# A nanobody against an Alteromonadaceae polyketide cyclase family protein

The surface this nanobody covers combines largely nonpolar loops with a helical stretch bearing aromatic, polar and basic side chains. It belongs to a polyketide cyclase / dehydrase and lipid transport protein from Alteromonadaceae, of which the sequence below may be one domain. All structures and binding effects described here are computed, not measured.

Target: MFSISVERTVDKPIAEVFRILSDHANYSQFKAVDKSRLVKEGNDESNGLGAVREIQAAGATLHEEIVAFEPPYLLGYIITYSKPLPYKHELGEIRLTEKAGKTHVHWRSRGHINIPLLGNWYFDKQVEKVGQRAFGSILKFIDNMPAPSAK

Starting nanobody: QVQLQESGGGLVQPGGSLRLSCSASGSIGSILAMGWYRQALGKQRELVANIISTGIADYIDSVKGRFTISRDNAKNMVYLQMNSLKPEDTAVYFCNAFILLDDETGEIREYWGQGTQVTVSS

In silico complex, binder last:
């Protein structure tokens, strides 16, 4: 089973950090993500509960369904489609809390790679390594973004 | 570009043997896993055997004891030795590979060969 857990305190307001992380069609702004789009709009909000995003990164295509949406604190998702590696995804969670005017982000992902006849352990370790790097780079990018213009 | 090429298919009598080969060529990164799939006429493609870079291999139950997957890392080759062949083994056999193209990004790509026909008939 892979188990990814990345934390970072981001020097941005919590509402701004949540907006960026829930802007599913715009994940291609992150170096780790090649393409992103919204495949299905959410039930009440386009980026909210029931939304499905497609992420293309590191040769993979993932569809992720939003299963928890509690702005500005919680974004939960599950991988429902994946290529080339077949994910059996158990948890996708981005949790935000306010800390002294900054935003603490805890990004977790847990599951296993379900290739018949081959061990979950082999590909799980590769996915864990890559995922920790990707999540870390995304949060670092958000932390280092310039403040929006006040014009 | 990575290319996979199978060879070694053919017509054989029940109880006979064949050895399939798959060569990987092109801009090859690290081959994480290779495998053999087969597709019989009118059926879905099914996994037959897999082998990872460390040499650990596994098989579906219907071929255990009859088929052996092996690899030659120096030649970027994978083999499927098929013994005690049965008419039920008749299918197109496809080579498959998962290749890590870039360790920094973790980019893994899946590649398929064109397939080679195996026919087991008297």
């Amino acid at each position: 089973m892979f188990s990814i857990s990345v934390e970072r305190t981001v020097d941005k307001p919590i509402a701004e950090v949540f907006r960026i992380l829930s802007d599913h069609a715009n994940y291609s702004q992150f170096k780790a993500v090649d393409k992103s789009r919204l495949v299905k709009e959410g039930n009440d909000e386009s980026n909210g509960l029931g939304a499905v995003r497609e992420i293309q990164a590191a040769g993979a295509t993932l569809h992720e369904e939003i299963v928890a949406f509690e702005p500005p604190y919680l974004l939960g998702y599950i991988i429902t489609y994946s290529k080339p590696l077949p994910y059996k995804h158990e948890l996708g969670e981005i949790r935000l809390t306010e800390k002294a005017g900054k935003t603490h982000v805890h990004w977790r992902s847990r599951g296993h790679i379900n290739i018949p006849l081959l061990g979950n352990w082999y590909f799980d370790k590769q996915v864990e390594k890559v995922g920790q790097r990707a999540f870390g780079s995304i949060l670092k990018f958000i932390d280092n973004m310039p403040a929006p213009s006040a014009k | 570009q990575v290319q996979l090429q199978e060879s070694g298919g053919g017509l054989v009598q029940p109880g006979g043997s064949l050895r399939l080969s798959c060569s990987a060529s092109g801009s090859i990164g690290s081959i994480l896993a290779m495998g053999w799939y087969r597709q019989a006429l009118g059926k879905q493609r099914e996994l037959v055997a897999n082998i990872i870079s460390t040499g650990i291999a596994d098989y579906i139950d219907s071929v255990k004891g009859r088929f052996t997957i092996s690899r030659d890392n120096a030649k970027n080759m994978v083999y499927l030795q098929m013994n005690s062949l049965k008419p039920e083994d008749t299918a197109v056999y496809f080579c498959n590979a998962f290749i890590l193209l870039d360790d920094e990004t973790g980019e893994i790509r899946e590649y398929w060969g064109q397939g080679t026909q195996v026919t087991v008939s008297s």

Numbering runs sequentially along each chain rather than by an antibody scheme. Each round mutates the current lead, the best design so far.

## Round 1: I52→F and L100→Q

The binder's I52, in CDR2, rests against target L118 and W121, while L100, in CDR3, grazes target Q126. For the double variant, the predicted strength of binding shrinks, and both mutations are dropped. No reliable bound arrangement emerges, and their effects cannot be separated.

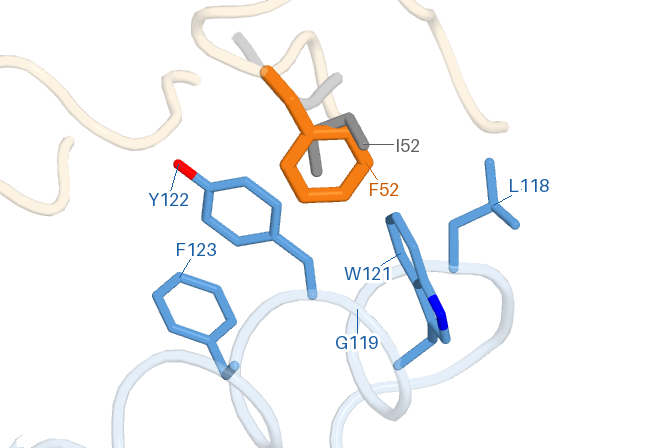
I52→F, with the old side chain gray, the new one orange, and target L118, W121, Y122 and F123 blue. In every panel, a dashed line is a polar contact in that particular model; some don't hold up in repeat predictions, and the text doesn't count them.

## Round 2: I108→V

In CDR3, I108 brushes target A58, P84 and Q126. The mutation compromises predicted affinity and is set aside. Valine still skims A58 and P84 but misses Q126, suggesting that it is too short here.

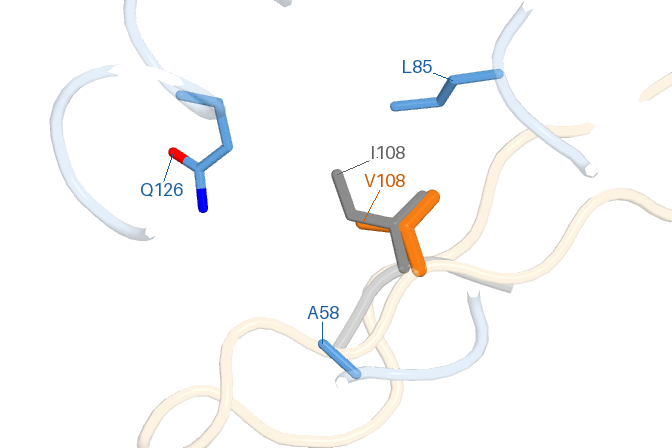
I108→V beside target A58, L85 and Q126.

## Round 3: Y59→V and I108→L

CDR2's Y59 has no lasting target contact, and I108 makes only the light ones just described. The computed effect of this pair is strongly favorable for binding, and the variant becomes the current lead.

V59 grazes target L117. L108 forms a backbone-to-backbone hydrogen bond with target A58 and nestles against L85 and F123, while binder E107 leaves target G59. Leucine branches farther from the backbone than isoleucine and may fit this nonpolar site better, though neither mutation is tested alone.

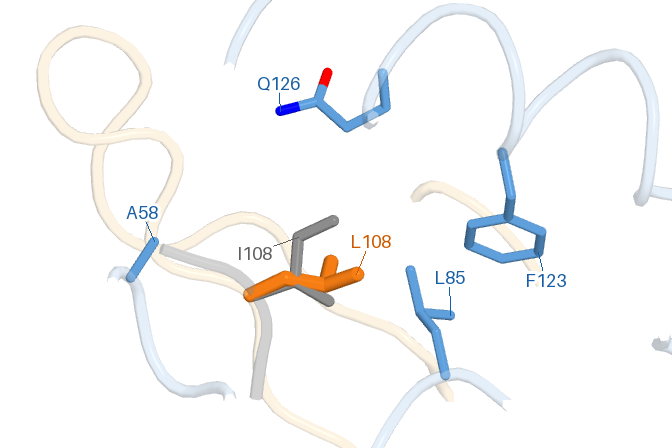
I108→L among target A58, L85, F123 and Q126.

## Round 4: A57→Y and D103→V

CDR2's A57 lightly touches target L118. CDR3's D103 forms a salt bridge with target K129, and its backbone hydrogen-bonds to R133. If both mutations are introduced, binding is expected to weaken sharply, so neither is kept.

Y57 merely skims target L117, and V103 target Q126. Binder A33 shifts from target F123 to L118, binder L47 leaves target L117, and binder S53 loses a hydrogen bond to target Y122. The missing charge pair is a plausible cause, but the tyrosine may contribute.

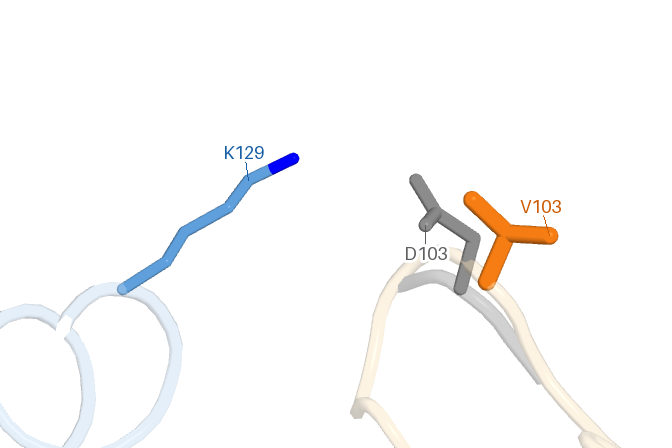
D103→V beside target K129.

## Round 5: L108→Y

The binder's L108 bonds to the backbone of target A58 and lies against L85 and F123. The variant's predicted affinity sinks far below that of the current lead, which stands. No dependable complex is obtained; the large, polar-tipped ring may not fit.

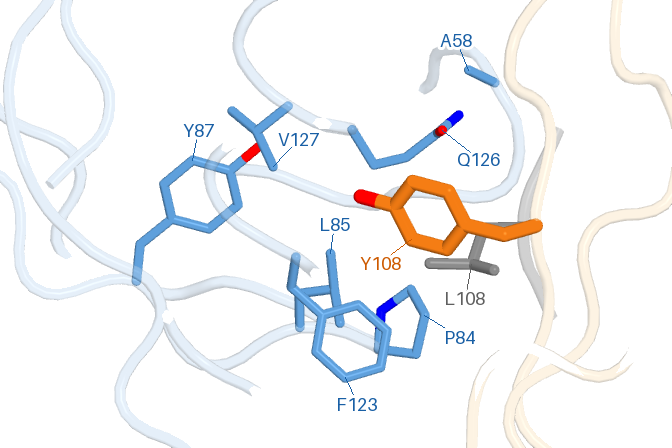
L108→Y, overlaid on the earlier design's pose, near target A58, P84, L85 and F123.

## Round 6: I52→T

In the current lead, I52 contacts target W121 and Y122. For the I52→T variant, the modelled strength of binding grows, and threonine is carried forward.

T52 sits against target L118 and Y122. Binder A33 gains target L118 and the backbone of binder S53 bonds to target Y122, although binder I60 leaves target L117. A smaller, more polar side chain may let its neighbors settle against the target.

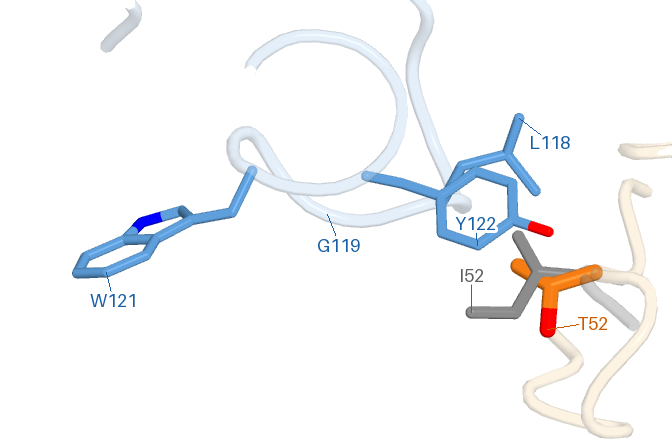
I52→T with target L118, G119, W121 and Y122.

## Round 7: F98→I

CDR3's F98 spans target P84, L85, I115 and F123. The mutation severely compromises predicted affinity and is discarded. The variant cannot be placed with confidence, perhaps because isoleucine lacks the ring's breadth to bridge these nonpolar residues.

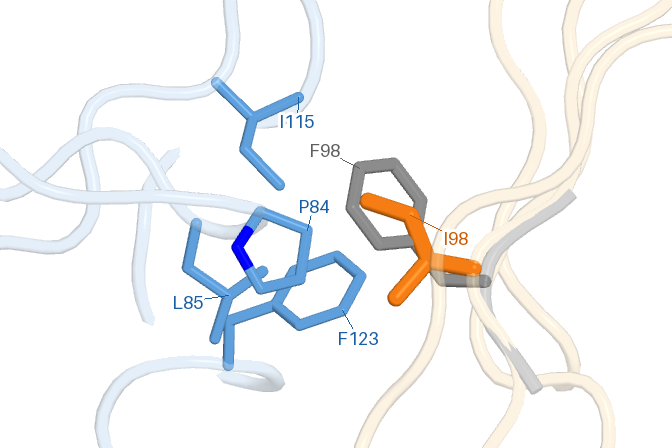
F98→I among target P84, L85, I115 and F123.

## Round 8: I51→Q

In CDR2, I51 only grazes target L118. The computed effect is about neutral for binding, and the current lead stays. Glutamine makes the same glancing contact, suggesting that this side chain contributes little to the interface.

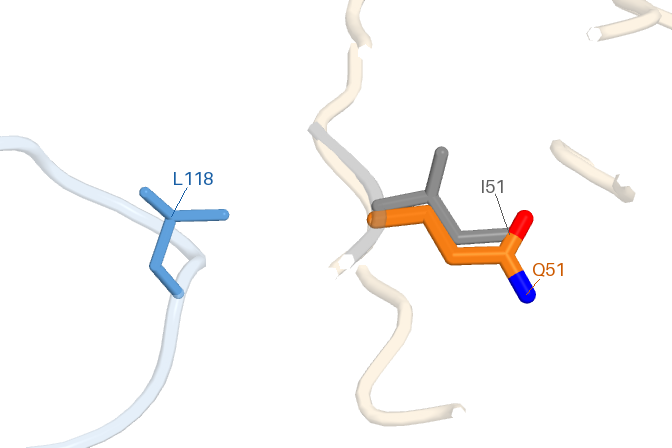
I51→Q near target L118.

## Round 9: T52→L

The binder's T52 rests on target L118 and Y122. If leucine is introduced, binding is predicted to weaken, so threonine stays.

L52 keeps both partners, and binder I60 regains target L117. However, binder L32 loses its backbone hydrogen bond to target Y122, and binder A33 and N50 part from target L118 and L117, respectively. The extra bulk may push these neighbors away.

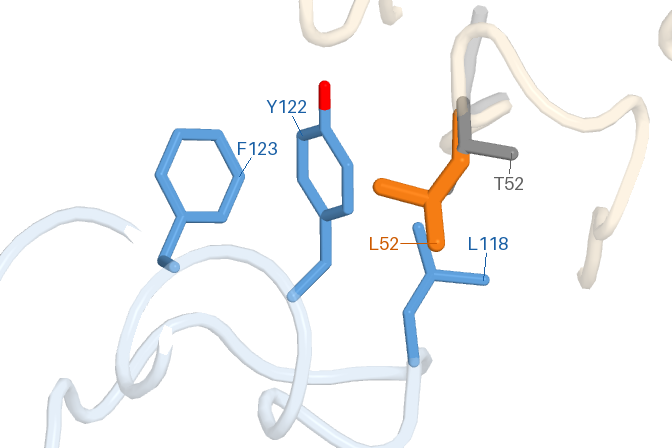
T52→L beside target L118, Y122 and F123.

## Round 10: I51→V

This mutation shortens binder I51, at the fringe of target L118. The variant's predicted affinity stays roughly level with the current lead, which is retained. Valine also brushes L118, again suggesting a tolerant position.

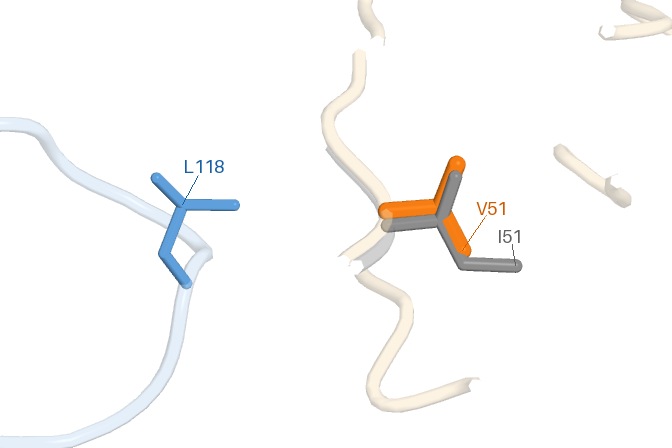
I51→V near target L118.

## Round 11: L108→P

The binder's L108 engages target A58 through its backbone and also contacts L85 and F123. For the proline variant, the computed strength of binding shrinks greatly, and leucine remains. No trustworthy bound structure results. Proline has no amide hydrogen and constrains the chain, either of which could upset the pairing with A58.

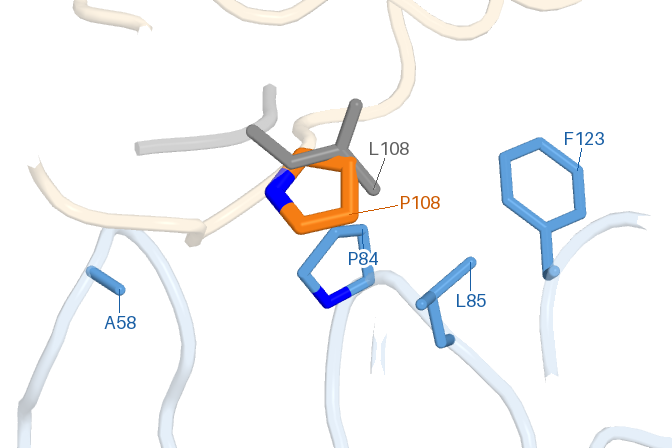
L108→P, overlaid on the earlier design's pose, with target A58, P84, L85 and F123.

## Round 12: G106→R

CDR3's G106 skims target A58, Q126 and V130. The mutation heavily compromises modelled affinity and is not adopted. The variant's placement is uncertain. Arginine may crowd the site or be repelled by target R133, or the loop may need glycine's flexibility.

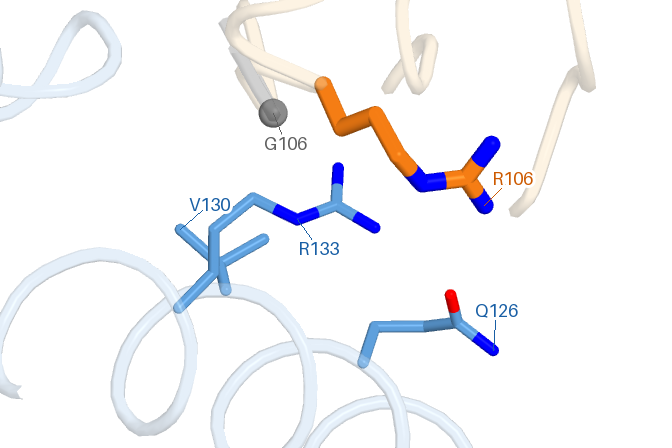
G106→R near target Q126, V130 and R133.

## Round 13: G29→D

In CDR1, G29 makes no persistent contact with the target. The predicted effect is essentially neutral for binding, leaving the current lead unchanged. Aspartate finds no steady partner either, which probably explains the indifference.

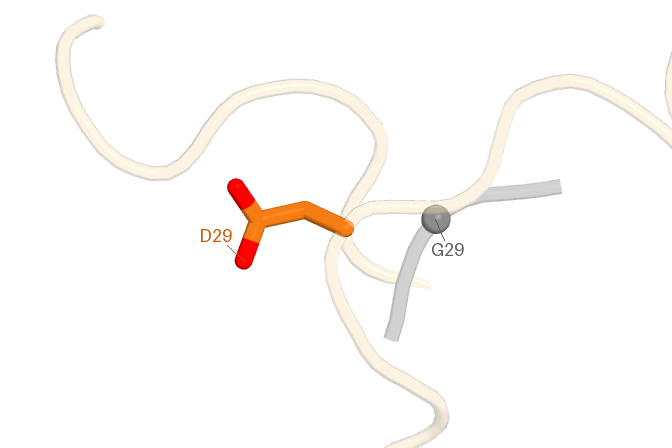
G29→D, with no target residue close enough to draw.

## Round 14: L108→F

Phenylalanine replaces the binder leucine that bonds to target A58 and meets L85 and F123. With this mutation, binding is expected to weaken markedly, and it is dropped. No convincing complex emerges. Since phenylalanine lacks tyrosine's hydroxyl, the ring's size or shape is the likelier difficulty for both.

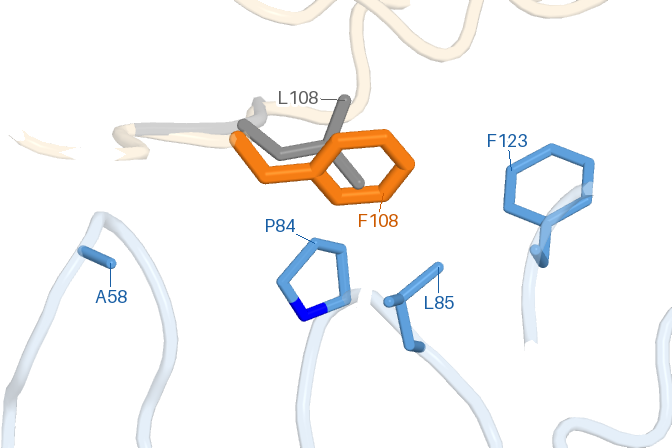
L108→F among target A58, P84, L85 and F123.

## Round 15: D58→L and G106→D

CDR2's D58 leans on target L117, while binder G106 lightly touches target A58, Q126 and V130. The variant's computed affinity falls far below the current lead's, so neither mutation survives. Its bound geometry is unresolved. A need for glycine would fit both replacements of G106, but D58→L may share the blame.

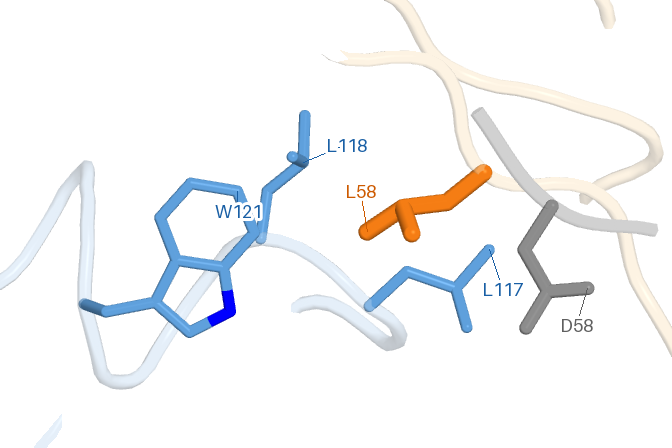
D58→L beside target L117, L118 and W121.

## Round 16: L32→V

CDR1's L32 presses against target F123 and hydrogen-bonds through its own backbone to target Y122. For the valine variant, the predicted strength of binding shrinks steeply, and the current lead holds.

V32 contacts both rings but lacks the hydrogen bond. Binder A33, N50 and T52 lose target L118, L117 and Y122, respectively. A shorter side chain, branched next to the backbone, may unsettle how CDR1 and CDR2 sit.

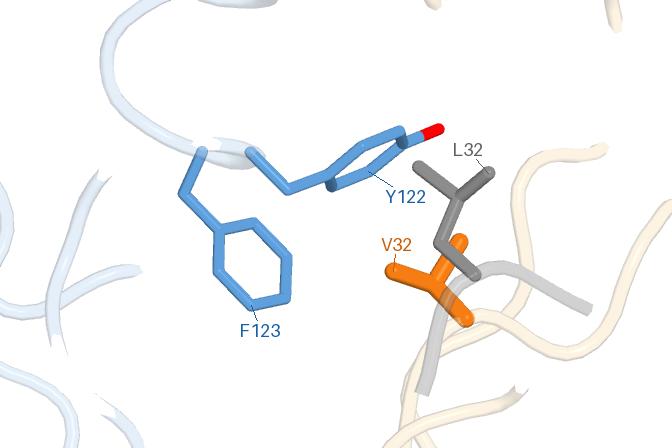
L32→V with target Y122 and F123.

## Round 17: L32→Y

The same binder leucine, bonded to target Y122 and resting on F123, now becomes tyrosine. The mutation boosts predicted affinity and is kept.

Y32 preserves the backbone hydrogen bond, adds another to the backbone of target Y122, and lies against Y122, F123 and Q126. Binder T52 and I56 gain target W121, while binder A33 and L108 lose target L118 and F123, respectively. A hydroxyl-bearing ring probably suits this mix of aromatic surface and available backbone.

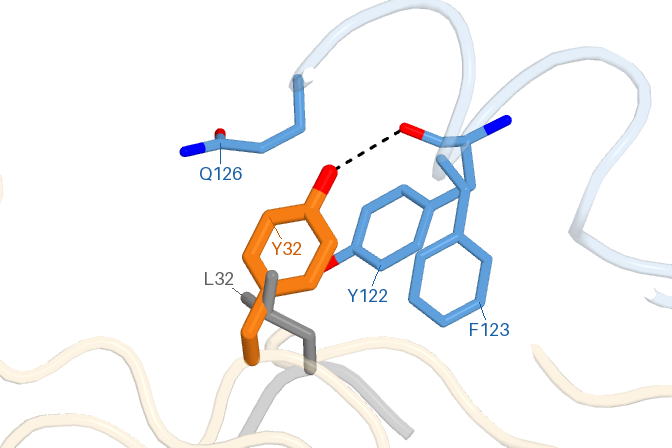
L32→Y with target Y122, F123 and Q126.

## The final design: L32→Y, I52→T, Y59→V and I108→L

The best design overall carries these four mutations. It is predicted to bind far better than the starting nanobody, with a confidently modelled interface.

Final nanobody: QVQLQESGGGLVQPGGSLRLSCSASGSIGSIYAMGWYRQALGKQRELVANITSTGIADVIDSVKGRFTISRDNAKNMVYLQMNSLKPEDTAVYFCNAFILLDDETGELREYWGQGTQVTVSS

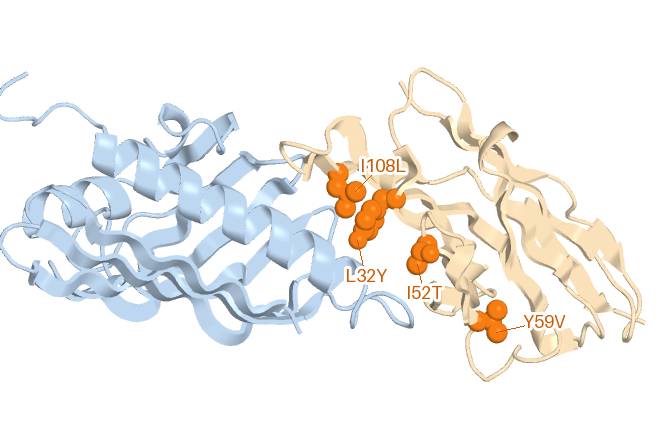
The whole final complex, with the target pale blue, the binder pale orange, and side chains that differ from the start as orange spheres.

## What this target wants from a binder

Around target L118, W121, Y122 and F123, the predictions favor a large aromatic residue able to hydrogen-bond at binder position 32, and a small residue such as threonine at 52. Binder S53 adds hydrogen bonds to target Y122, while binder L47, N50 and D58 hold the target loop from P116 to L118.

In CDR3, they favor phenylalanine's broad ring at 98 and leucine at 108, where the backbone pairs with target A58. They also favor keeping glycine at 106 and, less certainly, an acidic residue at 103 opposite target K129.

The changes to avoid, by these predictions, are aromatic rings, proline or valine at binder position 108, valine at 32, isoleucine at 98, added bulk at 52 and charged side chains at 106. Binder positions 29 and 51 tolerate the substitutions tried, and the separate contribution of binder V59 remains unknown.